Nanobody mutations against a Brevundimonas vesicularis endonuclease domain-containing protein

Target sequence: MSLPEVLIWQRIRGHGFRRQHALGVFILDFYRAKDRLCIEIDGQQHDLARDARRDAWLADKDVRTIRIPATAVLNDPDAVAEFILSL

Starting nanobody, numbered sequentially rather than by an antibody scheme: QVQLVESGGGLAQAGGSLRLSCAASGRTSSYPVFAWFRQPPGKEREFVAAGFWSSSITYYADSVKGRFTISRDNAKNTVYLQMNSLKPEDTAVYYCAAGNTYDFDSPSAYDYWGQGTQVTVSS

Computed backbone of the complex, before any changes:
Amino acid sequence: MSLPEVLIWQRIRGHGFRRQHALGVFILDFYRAKDRLCIEIDGQQHDLARDARRDAWLADKDVRTIRIPATAVLNDPDAVAEFILSL
Amino acid sequence: QVQLVESGGGLAQAGGSLRLSCAASGRTSSYPVFAWFRQPPGKEREFVAAGFWSSSITYYADSVKGRFTISRDNAKNTVYLQMNSLKPEDTAVYYCAAGNTYDFDSPSAYDYWGQGTQVTVSS
């Protein structure tokens, strides 16, 4: 896991999330099954078209995706985690 | 699908106040980030304030901090912007936006936009 993913995991573990959850051909950064919530930490490699196809496929499976820039995590991981846990 | 409808714009004197409303409908749980942006005459759209439906955390552009307050009423699915100590440079079309990305001051982070409401502040 990248440093941003480690920082988030440290704060959301024990709150119903699984790490690196496989769903179809995709590996989800964090997934909470009870409400089908996917949290994606977006790094510098950002392909808008591929992201759109991934998000559409997940939405067809009733998975809502919330995207978080890695820079937002590095800047204030506590605030990001508070936001995630408020979902 | 989320629909956003702004209201409450109008004419104000410098130093006065206005309260904007943004009525949201549709699948708002899938788009937990809400924001106000504004577009001054002849300028690009700029960030004003952001918040979340499920949290009390708020963010403000430096130019409005201390003067504007973003809030929401979850029961009415409505977002508000209380604008106090208005200045002529606050003149703009104000837009409500909703998104699923934790990147509050970027217009590209928002998937749904209202049609805008005009705010005009005279000196």

Every structure and binding outcome here is computed, not measured.

1. Binder F52 rests against target F83, while binder S55 grazes target E82 and S86. What does F52→N + S55→A do to target engagement? Probably weakens it greatly, so the starting design remains the baseline. The variant has no reliable modelled pose. Replacing an aromatic ring with a small polar amide plausibly uncovers F83, though the two mutations cannot be judged separately.

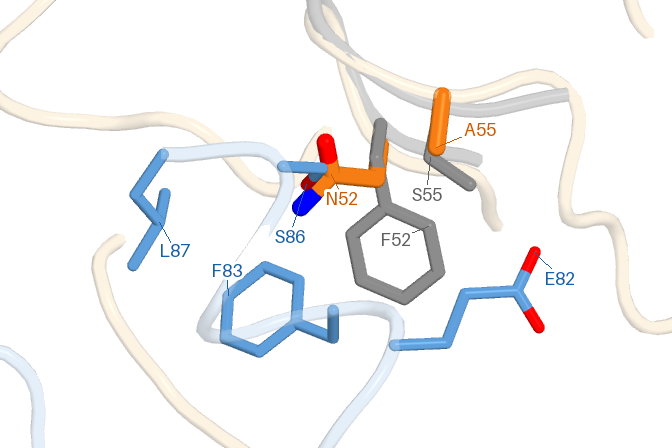
F52→N + S55→A laid onto the earlier pose near target E82, F83 and S86, with old side chains gray, new ones orange and target residues blue. Each close-up shows one of several predicted models, with close polar atoms joined by dashes; only those that persist from model to model count as bonds in the text.

2. Binder Y59 only brushes target A79, whereas binder Y102 lies against target I68, A72, V80 and F83 and pairs its backbone with that of R67. Does Y59→W + Y102→L make a better or a worse binder? A worse one, by prediction, and no convincing pose emerges. Leucine is hydrophobic, but may lack the reach and flat face to fill tyrosine's place between the target's strand and helices. The bulkier W59 could also contribute.

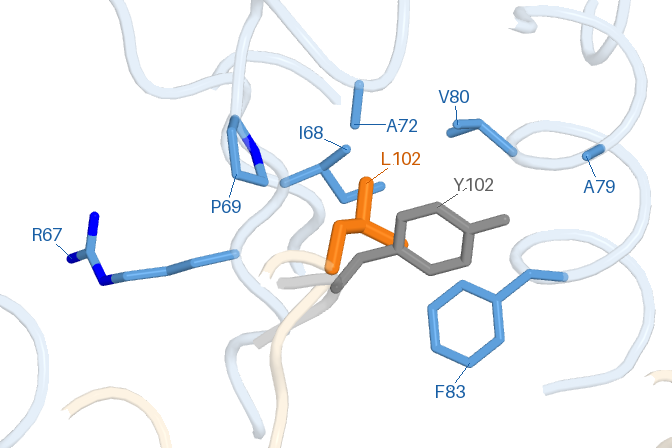
Y102→L laid onto the earlier pose, with target I68, A72, V80 and F83.

3. Binder P32 sits on target I66, F83 and L87, and Y102 covers the neighbouring hydrophobic patch. Is binding lost with P32→L + Y102→T? Yes, predicted binding declines steeply, and the placement becomes uncertain. Threonine is much shorter than tyrosine, and leucine removes proline's restraint on CDR1. Either could undermine the grip around F83.

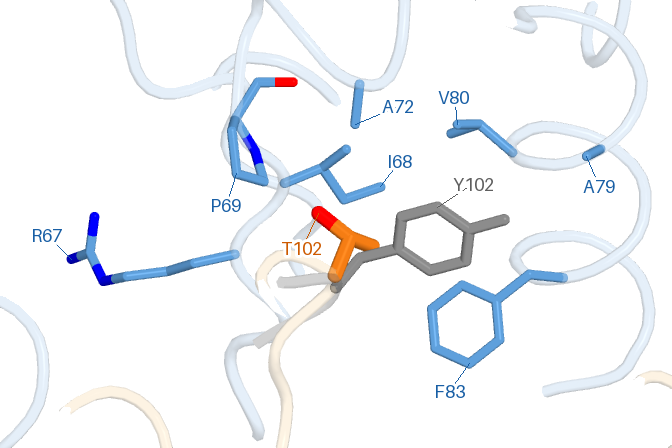
Y102→T laid onto the earlier pose, with target I68, A72, V80 and F83.

4. Binder T101 leans on target R67. What would you expect T101→W to do to the strength of binding, if anything? Probably weaken it sharply. With this mutation alone, the model no longer settles on a pose. Position 101 lies between binder N100 and Y102, which both make backbone hydrogen bonds to R67, so a large indole may keep the two backbones from meeting.

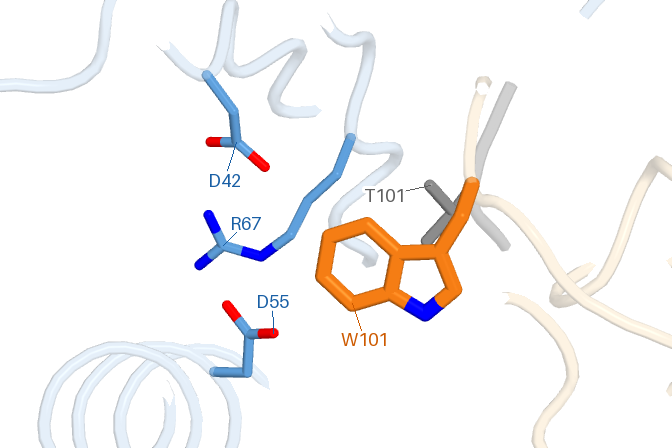
T101→W laid onto the earlier pose, with target D42, D55 and R67.

5. Next comes P32→A + Y59→M, changing the proline that touches target I66, F83 and L87 and the tyrosine that skims A79. If we dropped it from the panel, would we miss a better binder? No, predicted binding falls a long way, with no dependable pose. Both smaller and larger replacements for P32 have now fared badly, suggesting that its rigid ring matters, although each came with a second mutation.

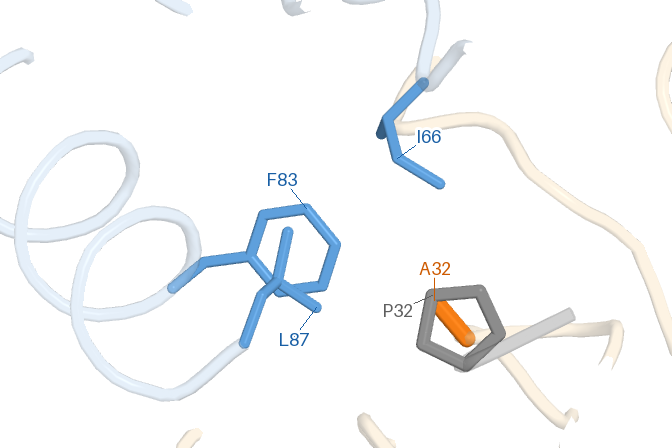
P32→A beside target I66, F83 and L87.

6. The backbone of binder S29 hydrogen-bonds to target R64, and binder D103 rests on target P69. Can you predict the consequence of S29→L + D103→N? Probably weaker engagement, and the pose is again unresolved. Leucine has the same backbone groups as serine, and asparagine is close to aspartate in shape, so the old contacts offer no clear explanation. A shifted loop or the lost charge might be responsible.

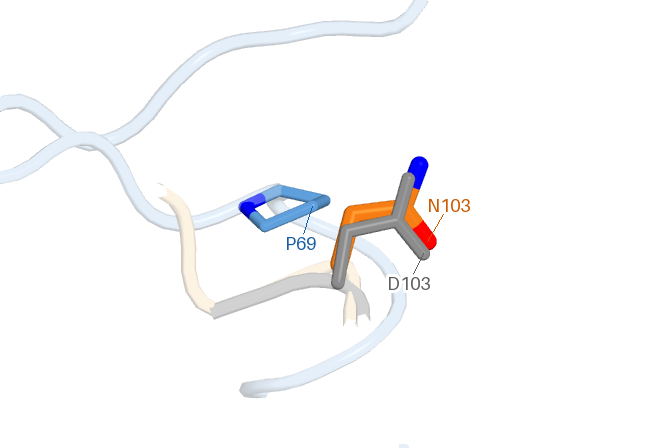
D103→N beside target P69.

7. S29→L + Y102→R alters the serine bonded to target R64 and the tyrosine lying on I68, A72, V80 and F83. Is this a better or a worse binder? A much worse one, as modelled, with no trustworthy placement. The drop exceeds that of round 6, which shares S29→L. That casts suspicion on the arginine, whose charge would be costly to bury among hydrophobic side chains.

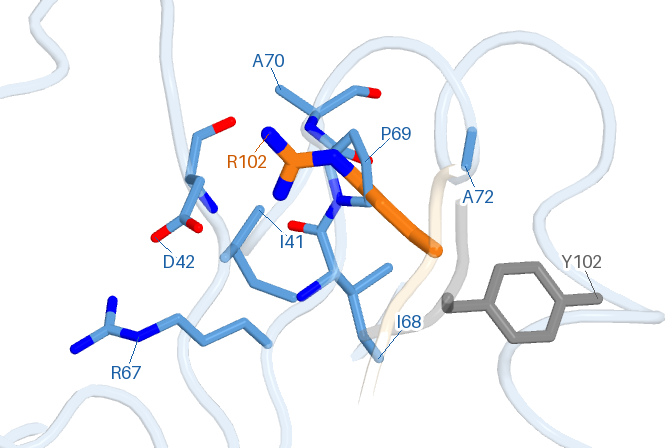
Y102→R laid onto the earlier pose, with target R67, I68, P69 and A72.

8. Binder I57 touches target E82, and D103 touches target P69. Is binding lost with I57→R + D103→G? No, a large gain is predicted, and both mutations enter the baseline. R57 lies against target A79 and forms a salt bridge with E82. G103 has no steady contact, and binder S54 loses its hydrogen bond to the backbone of target S86. A polar side chain plausibly suits the acidic E82 better than isoleucine does, but this pair does not isolate the cause.

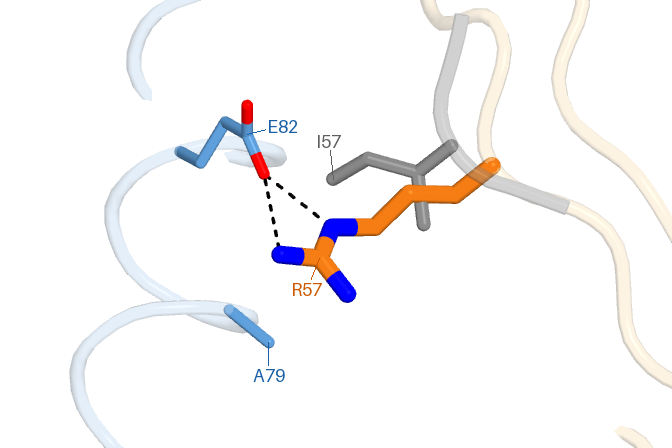
I57→R beside target A79 and E82.

9. In the new baseline, binder T101 presses on target R67 and P69. What should T101→S do to binding, if anything? Probably strengthen it, so S101 is carried forward. Serine only grazes those residues, meaning that less contact gives a better result. Together with the tryptophan of round 4, this suggests a tight spot where shedding a methyl group lets CDR3 settle along the target's strand.

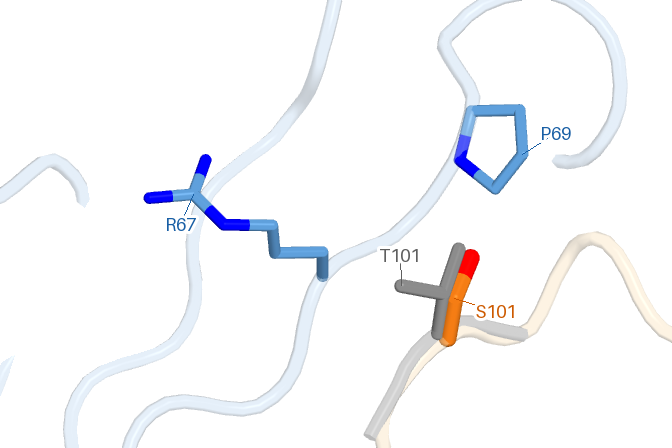
T101→S beside target R67 and P69.

10. Binder G103 now just brushes target P69, and binder D111 has no steady target contact. Would dropping G103→D + D111→A from the panel mean missing a better binder? Yes, it is predicted to bind better, and it becomes the baseline. The restored D103 rests on P69 again, while A111 makes no lasting contact either. The gain could come from that packing or from an indirect effect of A111 on CDR3. Either way, the improved design does not need round 8's glycine.

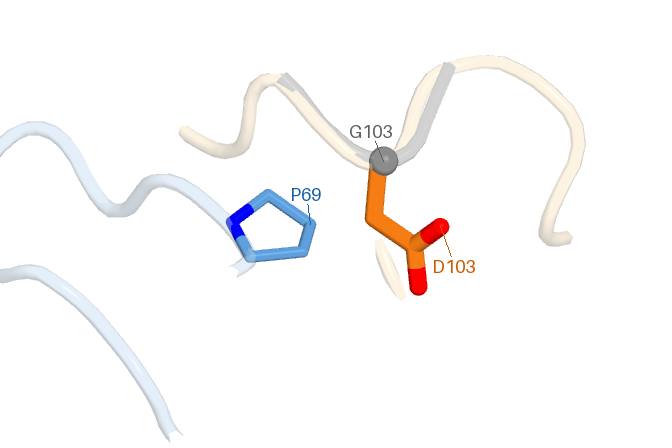
G103→D beside target P69.

11. Binder S54 both touches and hydrogen-bonds to target S86. What follows for engagement from S54→A? Probably a weakening, so serine stays. Alanine keeps the contact with S86 but cannot make the hydrogen bond. Since only a hydroxyl has been removed, that bond is the likely source of the difference.

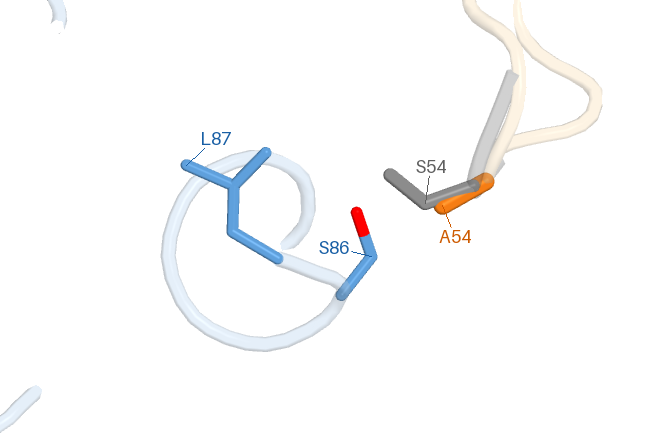
S54→A beside target S86 and L87.

12. Binder S30 skims target R64 and I66, and binder S101 skims target R67. Does S30→N + S101→T give a better or a worse binder? A far worse one, the prediction says. N30 now leans on R64 and T101 on R67, but binder P32 loses touch with target F83. Closer contact along the strand may tip the binder away from the hydrophobic patch. Threonine's return fits round 9, though N30 may share responsibility.

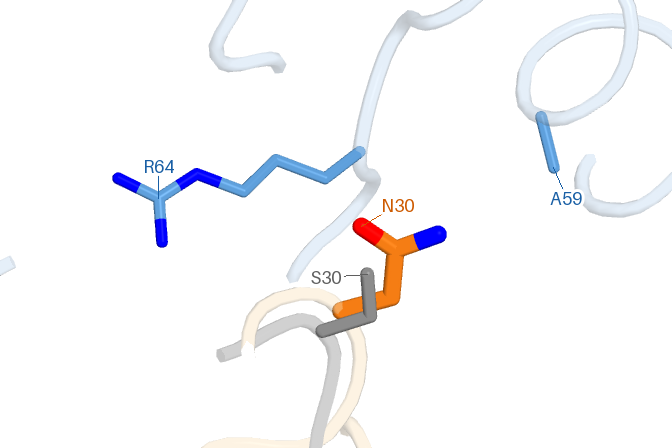
S30→N beside target A59 and R64.

13. Binder N100 hydrogen-bonds to the backbone of target T65 and pairs backbones with R67, while D103 rests on P69. Is binding lost with N100→T + D103→L? Yes, the computed decline is large. T100 keeps the R67 pairing and touches target I66, but loses the T65 bond, and L103 still sits on P69. Elsewhere, binder V33 meets target F83, binder R57 forms a salt bridge with target D76, and binder S101 bonds to the R67 backbone. These additions evidently do not compensate, perhaps because asparagine's reach to T65 or aspartate's charge matters more.

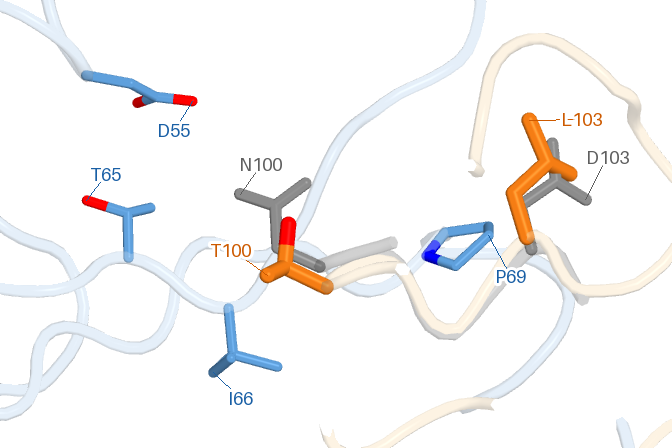
N100→T + D103→L beside target T65, I66 and P69.

14. Binder S55 makes only glancing contact with target S86, and binder S108 has no steady partner on the target. What would you expect of S55→L + S108→E? Probably stronger binding, and both mutations join the baseline. L55 spreads across target E82, F83 and S86, and binder R57 gains a hydrogen bond to the backbone of target A79. E108 finds no steady contact. Leucine covering more of the helix around F83 is the likelier explanation, though the two arrive together.

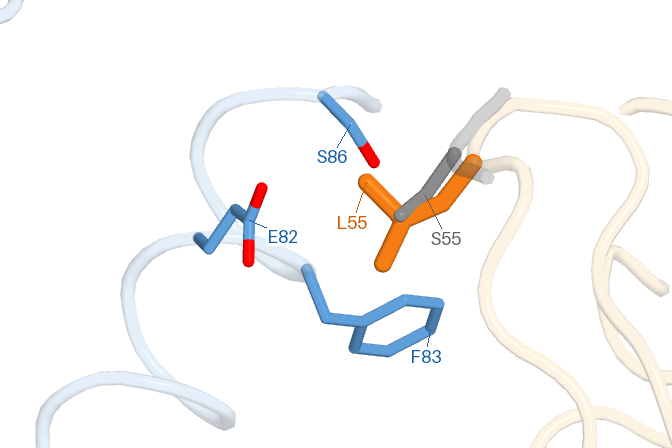
S55→L beside target E82, F83 and S86.

15. F52→Q + Y102→H changes the binder's phenylalanine on target F83 and its tyrosine on I68, A72, V80 and F83. Would leaving it off the panel cost us a better binder? No, binding is predicted to fall severely, and no credible pose remains. Histidine keeps a ring, but a smaller and more polar one, and glutamine has none. Even the improved baseline seems to depend on hydrophobic cover from one or both positions.

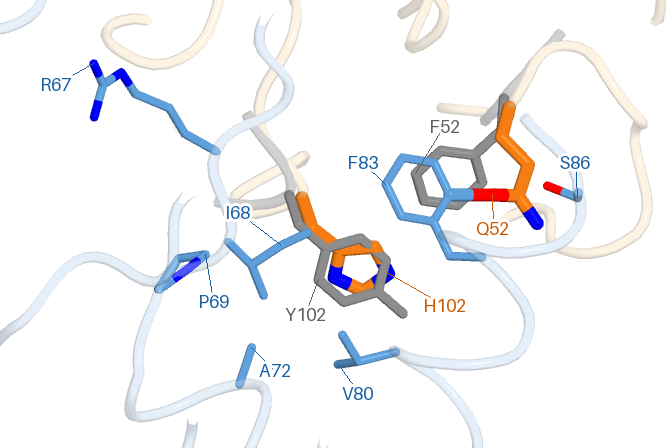
F52→Q + Y102→H laid onto the earlier pose, with target I68, A72, V80 and F83.

16. Binder V33 only just reaches target F83, and binder E108 has no stable target contact. What is the consequence of V33→I + E108→S? Probably no real change in engagement, so the baseline stands. I33 makes fuller contact with F83, while S108 still has no steady partner. Unless the two effects cancel, this extra packing adds little and E108 is dispensable, which points toward L55 as the source of round 14's gain.

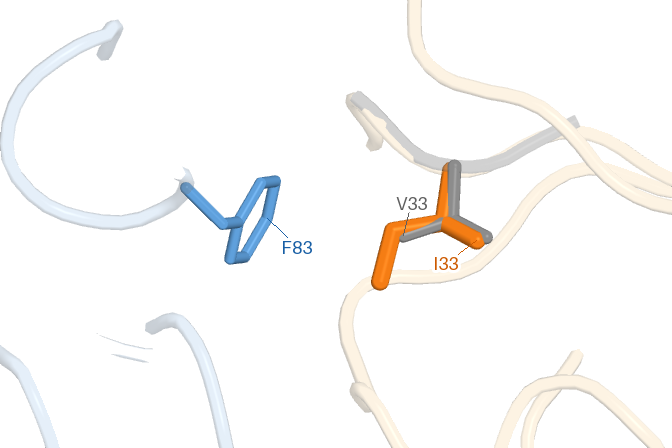
V33→I beside target F83.

17. Binder R57 lies on target A79, bonds to its backbone and forms a salt bridge with E82. Does R57→N make a better or a worse binder? Neither, as predicted binding stays comparable, and the baseline keeps R57. Asparagine merely grazes E82, so arginine's contacts look more important than they prove to be here. Perhaps round 8 owed more to removing isoleucine, or perhaps L55 now secures this edge.

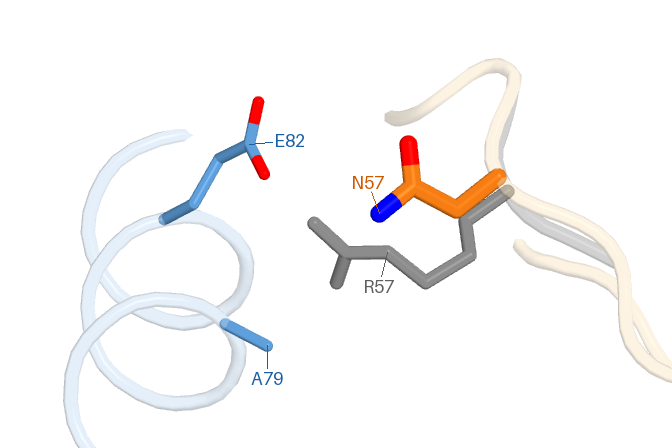
R57→N beside target A79 and E82.

The best design overall is that of round 14, carrying S55→L + I57→R + T101→S + S108→E + D111→A. It has a confident modelled interface and is predicted to bind far better than the start.

Final sequence: QVQLVESGGGLAQAGGSLRLSCAASGRTSSYPVFAWFRQPPGKEREFVAAGFWSLSRTYYADSVKGRFTISRDNAKNTVYLQMNSLKPEDTAVYYCAAGNSYDFDSPEAYAYWGQGTQVTVSS

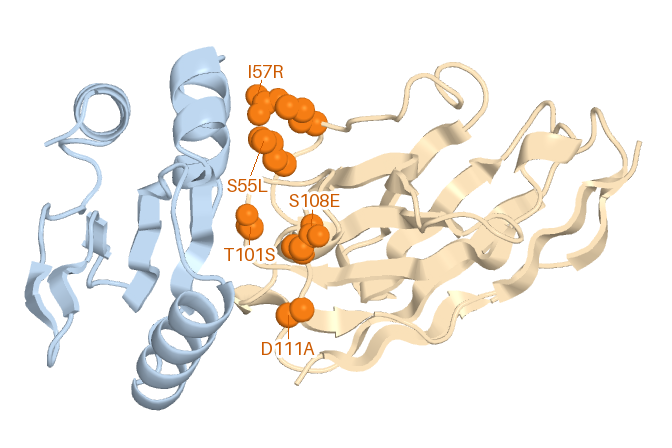
The whole final complex, with the target pale blue, the binder pale orange and the side chains that differ from the start as orange spheres.

What does this target want from a binder? The predictions favor hydrophobic cover around target F83, supplied by the binder's rigid P32, aromatic F52 and Y102, and aliphatic L55. Y102 also reaches target I68, A72 and V80. Every variant replacing P32, F52 or Y102 loses a reliable pose, though each carries a second mutation.

Along the target strand from R64 to P69, the predictions favor keeping the backbone hydrogen bonds of binder S29, N100 and Y102, with asparagine at 100 reaching target T65, a small serine at 101 and aspartate at 103 against target P69. On the helix, they favor a hydroxyl at binder 54 for target S86 and a polar residue at 57 near target E82, where arginine and asparagine do about equally well. They argue against bulk at 101, against smaller or charged replacements for Y102, and against adding peripheral contacts at the expense of the F83 patch or the hydrogen bonds to the strand.